User: The target is a MarR family winged helix-turn-helix transcriptional regulator from Intrasporangiaceae: MNRVDAAYAVLRHVRPLHQFSARAVSDLLVGTDLTLPLRAVLELLLDGGPQTVPDLGRELLVSRQGVQKVVDDGVRLGHLALRDNPAHARSRLVTVTPRGERVFAQLRAAEAANLEAATTGIEPGDLAHCAEVLGRLTAAVREIAGPGATVPHPDVRAADRARSR

The starting design is an 86-residue minibinder: GELFGEFERLLARFERFAEDHPSAKNAFVAEMDRLGRSMERIIERSGATTPEEKRAVRRENAPNMMRKMMLFMEAVMELGEAADAQ

Co-folded model of the target and the binder:
Amino acid sequence: MNRVDAAYAVLRHVRPLHQFSARAVSDLLVGTDLTLPLRAVLELLLDGGPQTVPDLGRELLVSRQGVQKVVDDGVRLGHLALRDNPAHARSRLVTVTPRGERVFAQLRAAEAANLEAATTGIEPGDLAHCAEVLGRLTAAVREIAGPGATVPHPDVRAADRARSR
Amino acid sequence: GELFGEFERLLARFERFAEDHPSAKNAFVAEMDRLGRSMERIIERSGATTPEEKRAVRRENAPNMMRKMMLFMEAVMELGEAADAQ
Repeated sequence: MNRVDAAYAVLRHVRPLHQFSARAVSDLLVGTDLTLPLRAVLELLLDGGPQTVPDLGRELLVSRQGVQKVVDDGVRLGHLALRDNPAHARSRLVTVTPRGERVFAQLRAAEAANLEAATTGIEPGDLAHCAEVLGRLTAAVREIAGPGATVPHPDVRAADRARSR
Repeated sequence: GELFGEFERLLARFERFAEDHPSAKNAFVAEMDRLGRSMERIIERSGATTPEEKRAVRRENAPNMMRKMMLFMEAVMELGEAADAQ
């Protein structure tokens, strides 16, 4: 198998893995007041600390207007709060409340249980190697797409379908 | 109370729980790694460059990291206890 064939073998799993992972997380959100976008905002803030709406938009590759809506929902639900920004008087920092931290910890515990079950029989070293290769491939593809690019649909099969037409 | 003492008591309880729930240990290690990476991102965003500056940022954020780990340990135990009751 040459490198092009091997790359195709990897890429054909990307869309199904993403879609099934998103469904699995969505199933964990049933009965909670969290959405996938709000989960993503909580994750970013808990991983990196307080941020502005424009910062979050850049991180999530989503419009400022879209992120603002998610943040407004998070504040209304009591998971997020706004704080003064000492670096910029006209922008505010989005922070996570104690309630938001508790809900996210519960979600993370459930996600960890799912991942433990899903990776039974897969060597941790194989997962680490896969992560390394995927990271290098992602960086290379981003370079091809150009500065500031987003990848709206990482669907490898879409390229195959286009060729067949 | 003293946050470190609370953390130690909760950790001891979690370690006993993990004796009967092997997946809890894996979850703990994964969350420790995530919080470590989170601390590194916080240090990076702070602009700290010298070892002294980085140490100060770690000290400032350590209580929050401990609270996050405590919340996670509680969540893991709560989830596992609910599953055992079924």

Where do they meet?

Model: Binder helices 2 and 3 cover target residues Leu46 to Gln51 and a helical stretch from Pro98 to Glu116. All structures and outcomes here are computed predictions, not laboratory measurements. Each trial is compared with the reference, the best design so far.

User: The first trial is Arg41Ser with Leu79Ala. Arg41 forms a salt bridge with target Asp47, and Leu79 rests on target Ala110. What happens?

Model: Predicted affinity falls sharply, and no reliable binding pose emerges. Both side chains shrink, probably giving up contacts, but their effects can't be separated.

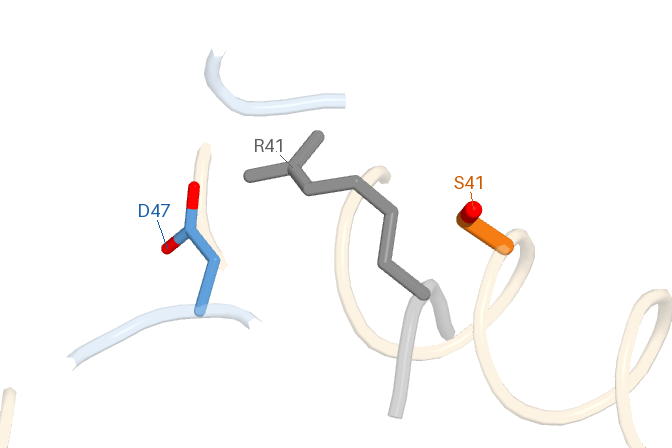
Arg41Ser is shown near target Asp47, with the old side chain gray, the new one orange and the target blue. Throughout, dashed lines are the polar contacts of just the one model drawn; only those that persist from model to model count as bonds in the text.

User: And Glu31Gln, Arg34Leu and Arg41Gln? Glu31 pairs with target Arg108, and both binder arginines with target Asp47.

Model: A large predicted loss, with no dependable pose. Removing these complementary charges together is a plausible cause.

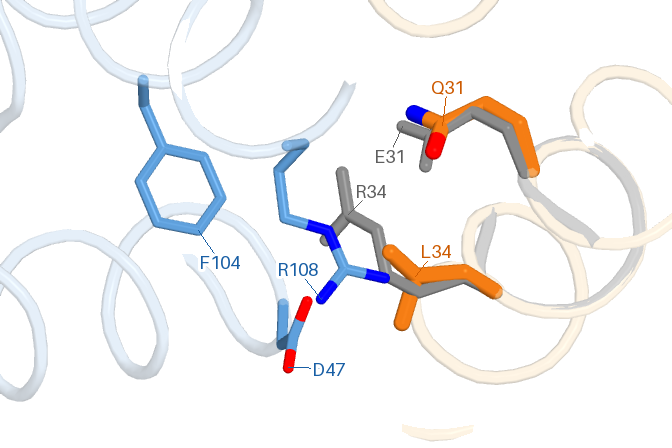
Arg34Leu and Glu31Gln are overlaid on the reference pose beside target Asp47, Phe104 and Arg108.

User: What about Arg34Asp, Ile42Thr and Lys68Tyr? On the target, Arg34 pairs with Asp47, Ile42 touches Gly48, and Lys68 hydrogen-bonds to the Leu46 backbone.

Model: This ranks far lower. Its placement is uncertain, but Asp34 might repel target Asp47, and the other mutations may add to the cost.

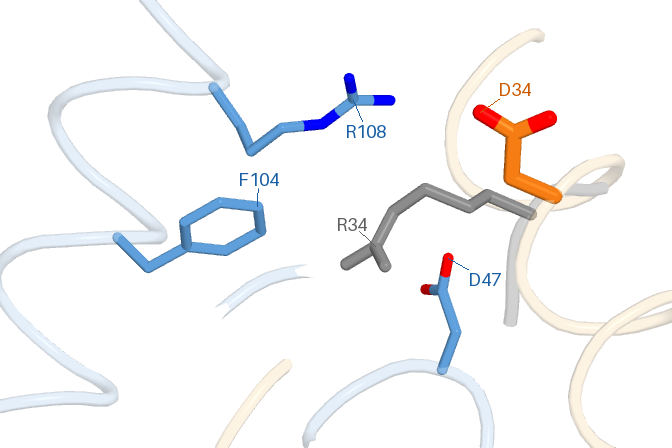
Arg34Asp is overlaid on the reference pose near target Asp47, Phe104 and Arg108.

User: Phe4Leu changes a helix 1 residue with no steady target contact. Does it matter?

Model: Predicted affinity rises, making this the reference. Leu4 has no stable contact either, though binder Arg45 now lies against target Gly48. The contacts don't readily explain the gain.

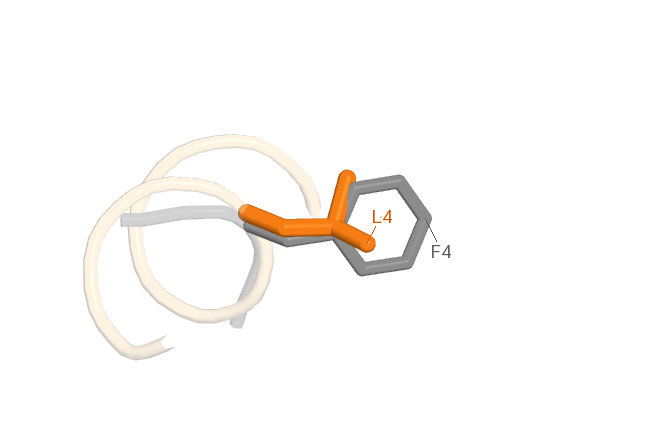
Phe4Leu is shown with no target residue close enough to draw.

User: How about Leu71Phe, where the helix 3 leucine lies against target Glu101 and Arg102?

Model: It is predicted to bind more weakly. The ring touches the same residues, so the contacts offer no clear reason; its shape may fit less well.

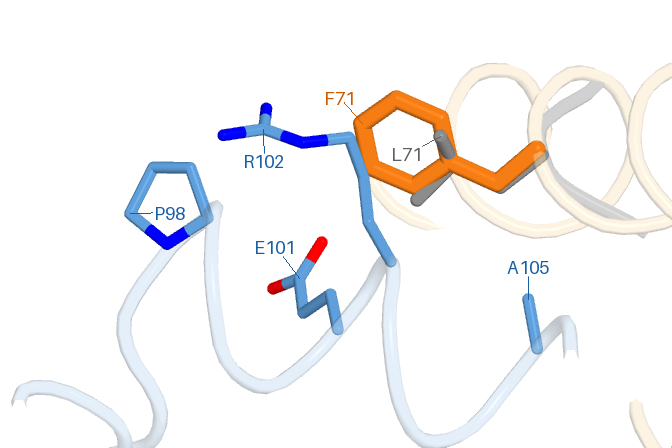
Leu71Phe is shown with target Pro98, Glu101, Arg102 and Ala105.

User: And Arg34Tyr with Leu79Trp? Besides pairing with target Asp47, Arg34 now leans on target Phe104 and the like-charged Arg108. Leu79 touches target Ala110.

Model: The predicted effect is strongly negative, with no trustworthy pose. Either the lost salt bridge or tryptophan's bulk could be responsible.

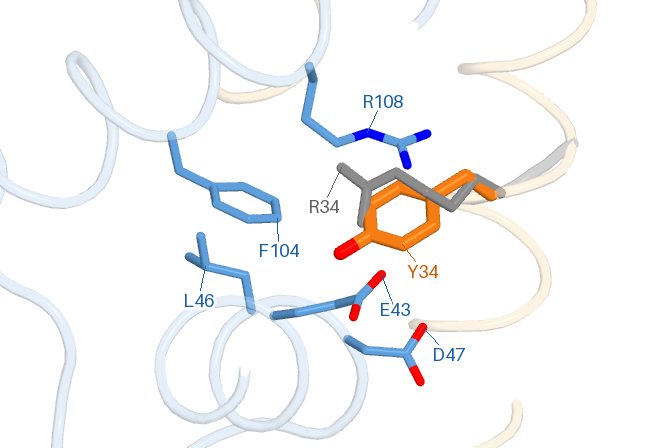
Arg34Tyr is shown near target Leu46, Asp47, Phe104 and Arg108.

User: What of Ser38Gln, Lys68Met and Glu78Arg? Ser38 hydrogen-bonds to the target backbone at Leu46 and Asp47, and Lys68 at Leu46. Glu78 grazes target Gln106.

Model: The design ranks lower. Gln38 touches both Leu46 and Asp47 but bonds only to Leu46, Met68 touches Leu46 without bonding, and Arg78 stays peripheral. The lost hydrogen bonds may contribute.

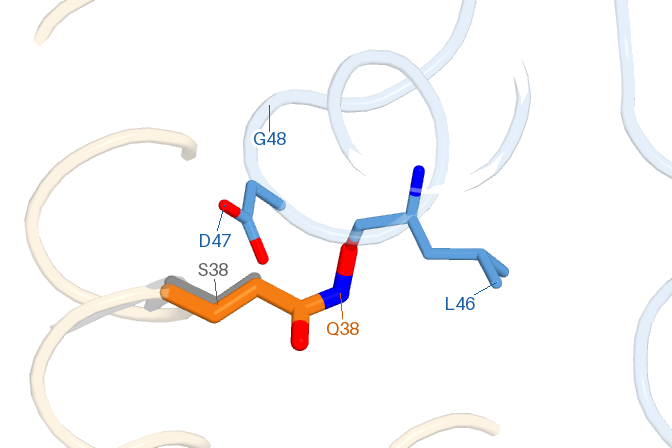
Ser38Gln is shown with target Leu46, Asp47 and Gly48.

User: What does Arg34Gly do alone, given the arginine's contacts with target Asp47, Phe104 and Arg108?

Model: Predicted affinity falls steeply, leaving no convincing pose. This isolates position 34: glycine offers no side chain to reach those residues and may also destabilize helix 2.

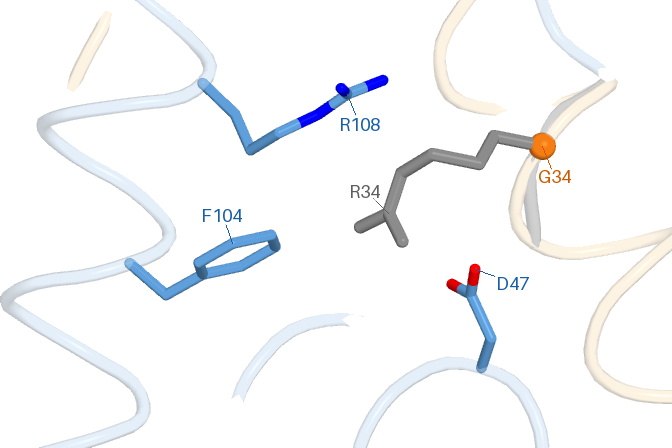
Arg34Gly is overlaid on the reference pose beside target Asp47, Phe104 and Arg108.

User: And Glu31Ser with Leu71Met? In this reference Glu31 only brushes target Arg108, while Leu71 meets target Glu101 and Arg102.

Model: It ranks far lower and can't be placed reliably. Losing a negative charge near Arg108 or reshaping position 71 could be the cause.

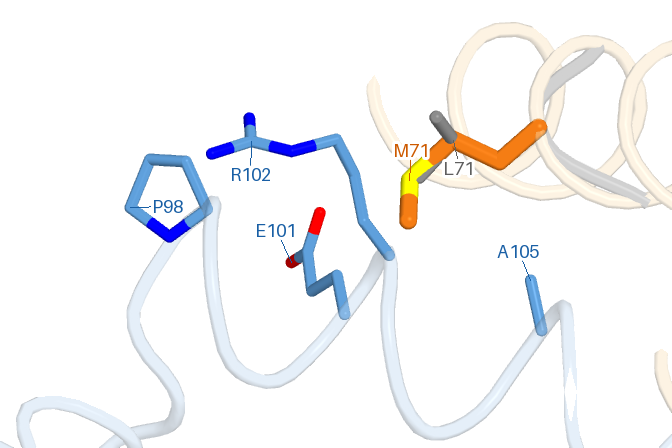
Leu71Met is overlaid on the reference pose near target Pro98, Glu101, Arg102 and Ala105.

User: How about Ser23Val with Leu71Phe? Ser23 touches target Glu116, and Leu71 target Glu101 and Arg102.

Model: The predicted loss is large, and the pose is unresolved. Leu71Phe is unfavorable alone, and nonpolar valine beside a carboxylate may deepen the cost.

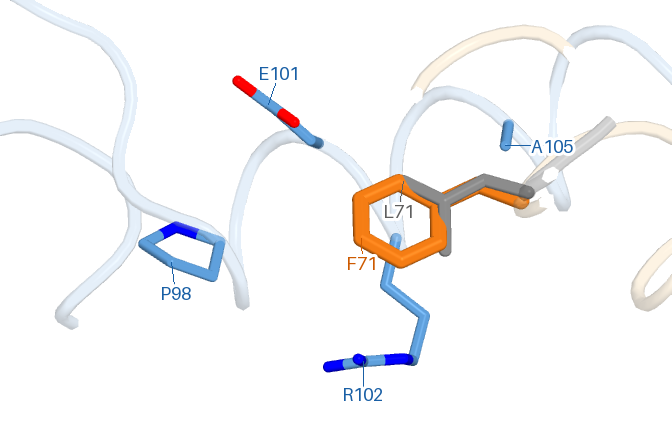
Leu71Phe is shown beside target Pro98, Glu101, Arg102 and Ala105.

User: What about Arg34Leu with Phe72Val? Arg34 spans target Asp47, Phe104 and Arg108, and Phe72 covers target Arg108 and Ala109.

Model: It is predicted to bind much more weakly, with no clear pose. Leucine can't hydrogen-bond to Asp47 and valine covers less surface, so both may hurt.

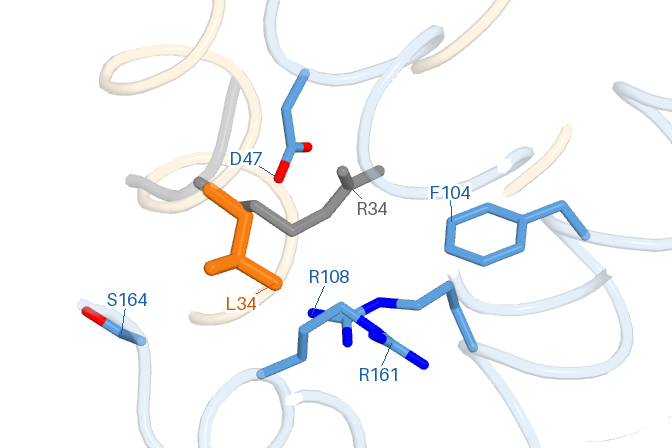
Arg34Leu is overlaid on the reference pose near target Asp47, Phe104 and Arg108.

User: And Ala27Tyr with Glu78Arg? Ala27 just reaches target Ala112, as Glu78 does target Gln106.

Model: A predicted gain, so both join the reference. Tyr27 lies across target Ala112, Ala113 and Glu116 and hydrogen-bonds to Glu116. Binder Ser23 also bonds to that glutamate, though it and Asn26 stop packing there. Arg78 remains marginal. A ring covering small alanines is the likelier explanation, but Tyr27 isn't tested alone.

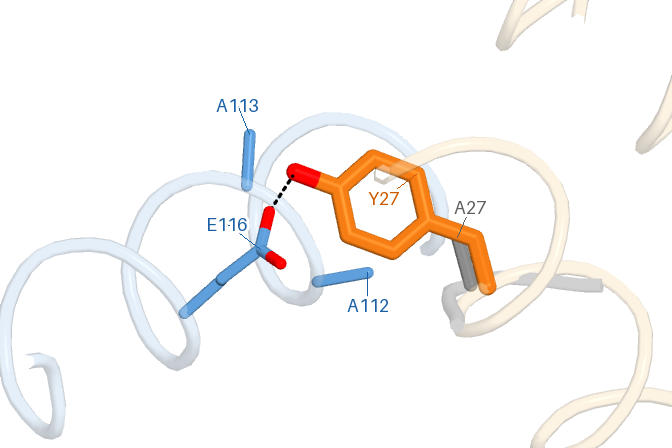
Ala27Tyr is shown with target Ala112, Ala113 and Glu116.

User: What of Asn64Ser with Lys68Asn? Asn64 has no lasting target contact, and Lys68 bonds to the backbone of target Leu46.

Model: The pair ranks higher and is carried forward. Both new residues skim target Glu101, and Asn68 skims Leu46. The backbone bond disappears, as does binder Asn26's bond to target Glu116, so the contacts leave this gain unexplained.

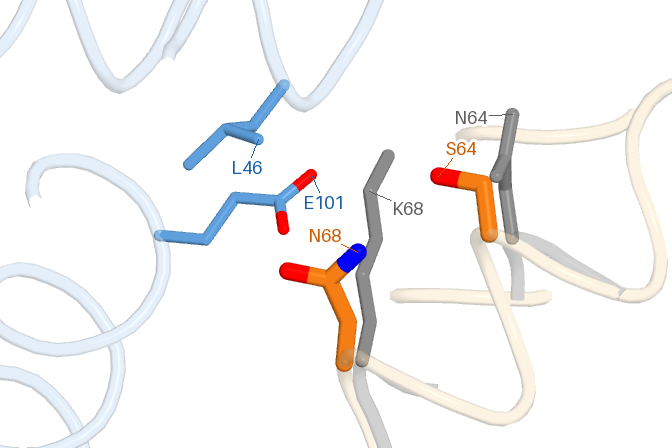
Lys68Asn and Asn64Ser are shown with target Leu46 and Glu101.

User: How about Arg45Gln? On the target, Arg45 bonds to the Gly48 and Pro50 backbone, touches Gln51 and pairs with Asp55.

Model: Predicted affinity falls. Gln45 only grazes target Gly48 and Glu59, suggesting that this loop and its acidic neighbors favor arginine's reach and charge.

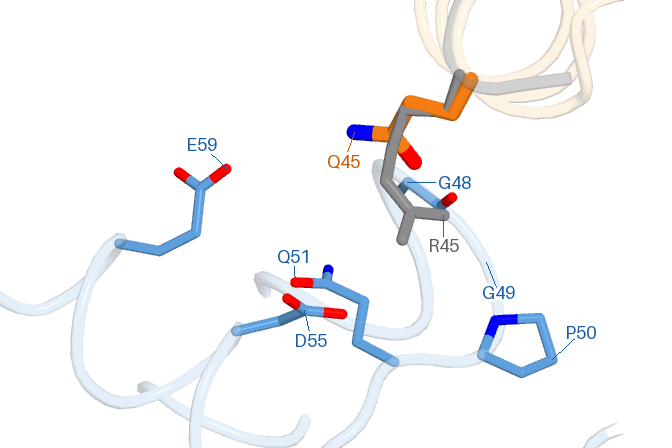
Arg45Gln is shown with target Gly48 through Gln51, Asp55 and Glu59.

User: And Arg45Glu, Arg67Gln and Leu71Ile? Arg45 holds that loop, Arg67 pairs with target Glu101, and Leu71 touches target Glu101 and Arg102.

Model: The predicted effect is strongly negative, without a credible pose. Reversing one positive charge and removing another near target acids probably hurts, though isoleucine may too.

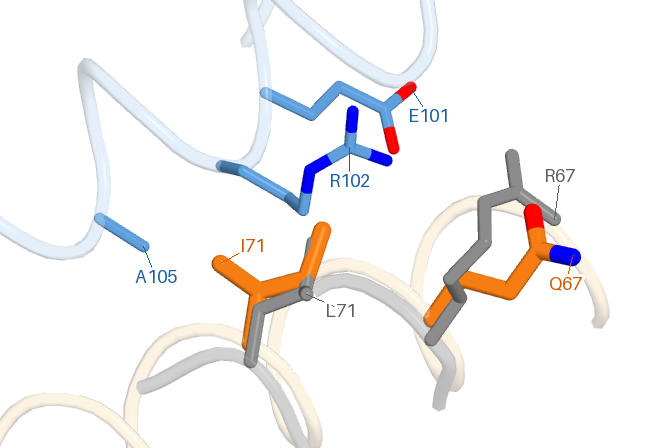
Leu71Ile and Arg67Gln are shown with target Glu101, Arg102 and Ala105.

User: What about Arg34Tyr, Asn68Arg and Leu71Phe? On the target, Arg34 pairs with Asp47 near Arg108, Asn68 skims Leu46 and Glu101, and Leu71 meets Glu101 and Arg102.

Model: This is predicted to bind more tightly and becomes the reference. Tyr34 hydrogen-bonds to Asp47 and rests on Arg108, perhaps relieving charge repulsion. Arg68 bonds to the Leu46 backbone and lies against Leu46 and Glu101, while Phe71 keeps leucine's partners. Binder Ser38 trades its backbone bonds for one to the Asp47 side chain, and Arg45 pairs with target Glu59. Tyr34 and Phe71 both appear in earlier losses, so context seems to matter, and no single mutation earns the credit.

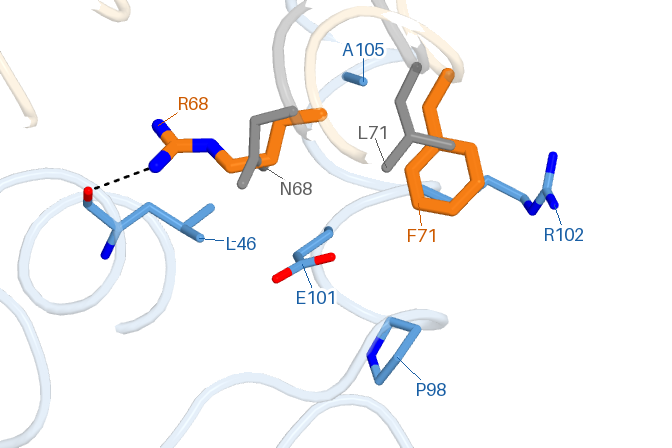
Leu71Phe and Asn68Arg are shown with target Leu46, Pro98, Glu101, Arg102 and Ala105.

User: And Arg67Lys with Val76Leu? Arg67 touches target Pro98 and pairs with Glu101, while Val76 grazes target Ala109.

Model: A large predicted loss. Leu76 settles against Ala109, but Lys67 makes no steady contact, and binder Arg45 loses its bridge to target Glu59. Lysine may lack the reach of arginine, although the larger leucine could also shift the binder.

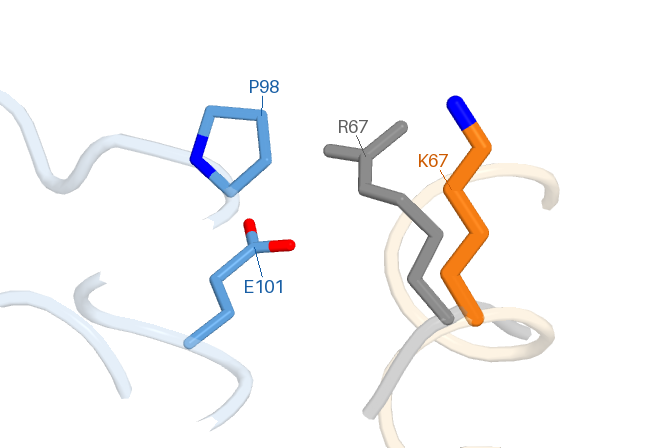
Arg67Lys is shown with target Pro98 and Glu101.

User: Which design is best overall?

Model: The one carrying Phe4Leu, Ala27Tyr, Arg34Tyr, Asn64Ser, Lys68Arg, Leu71Phe and Glu78Arg. It ranks far higher than the start, with a confidently predicted interface: GELLGEFERLLARFERFAEDHPSAKNYFVAEMDYLGRSMERIIERSGATTPEEKRAVRRENAPSMMRRMMFFMEAVMRLGEAADAQ

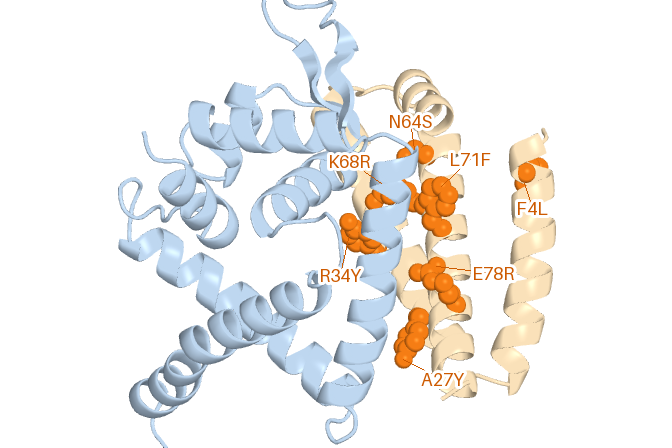
The final complex is shown with the target pale blue, the binder pale orange and the mutated side chains as orange spheres.

User: What does this target want from a binder?

Model: The predictions favor arginines at binder positions 41, 45 and 67, facing target Asp47, Glu59 and Glu101, and another at 68 reaching the Leu46 backbone. Binder Glu31 and Glu74 complement target Arg108 and Arg102. Tyrosines at 27 and 34 combine packing with hydrogen bonds to target Glu116 and Asp47, supported by serines at 23 and 38. Hydrophobic residues at 71, 72, 75 and 79 cover the target helix.

They disfavor glycine at 34 and glutamine at 45. Less certainly, since those mutations come in groups, they disfavor acids facing target acids, leucine at 34, replacing Arg41 or Arg67, and shrinking Phe72 or Leu79. Phenylalanine at 71 is a predicted loss alone, so it should be judged together with its neighbors.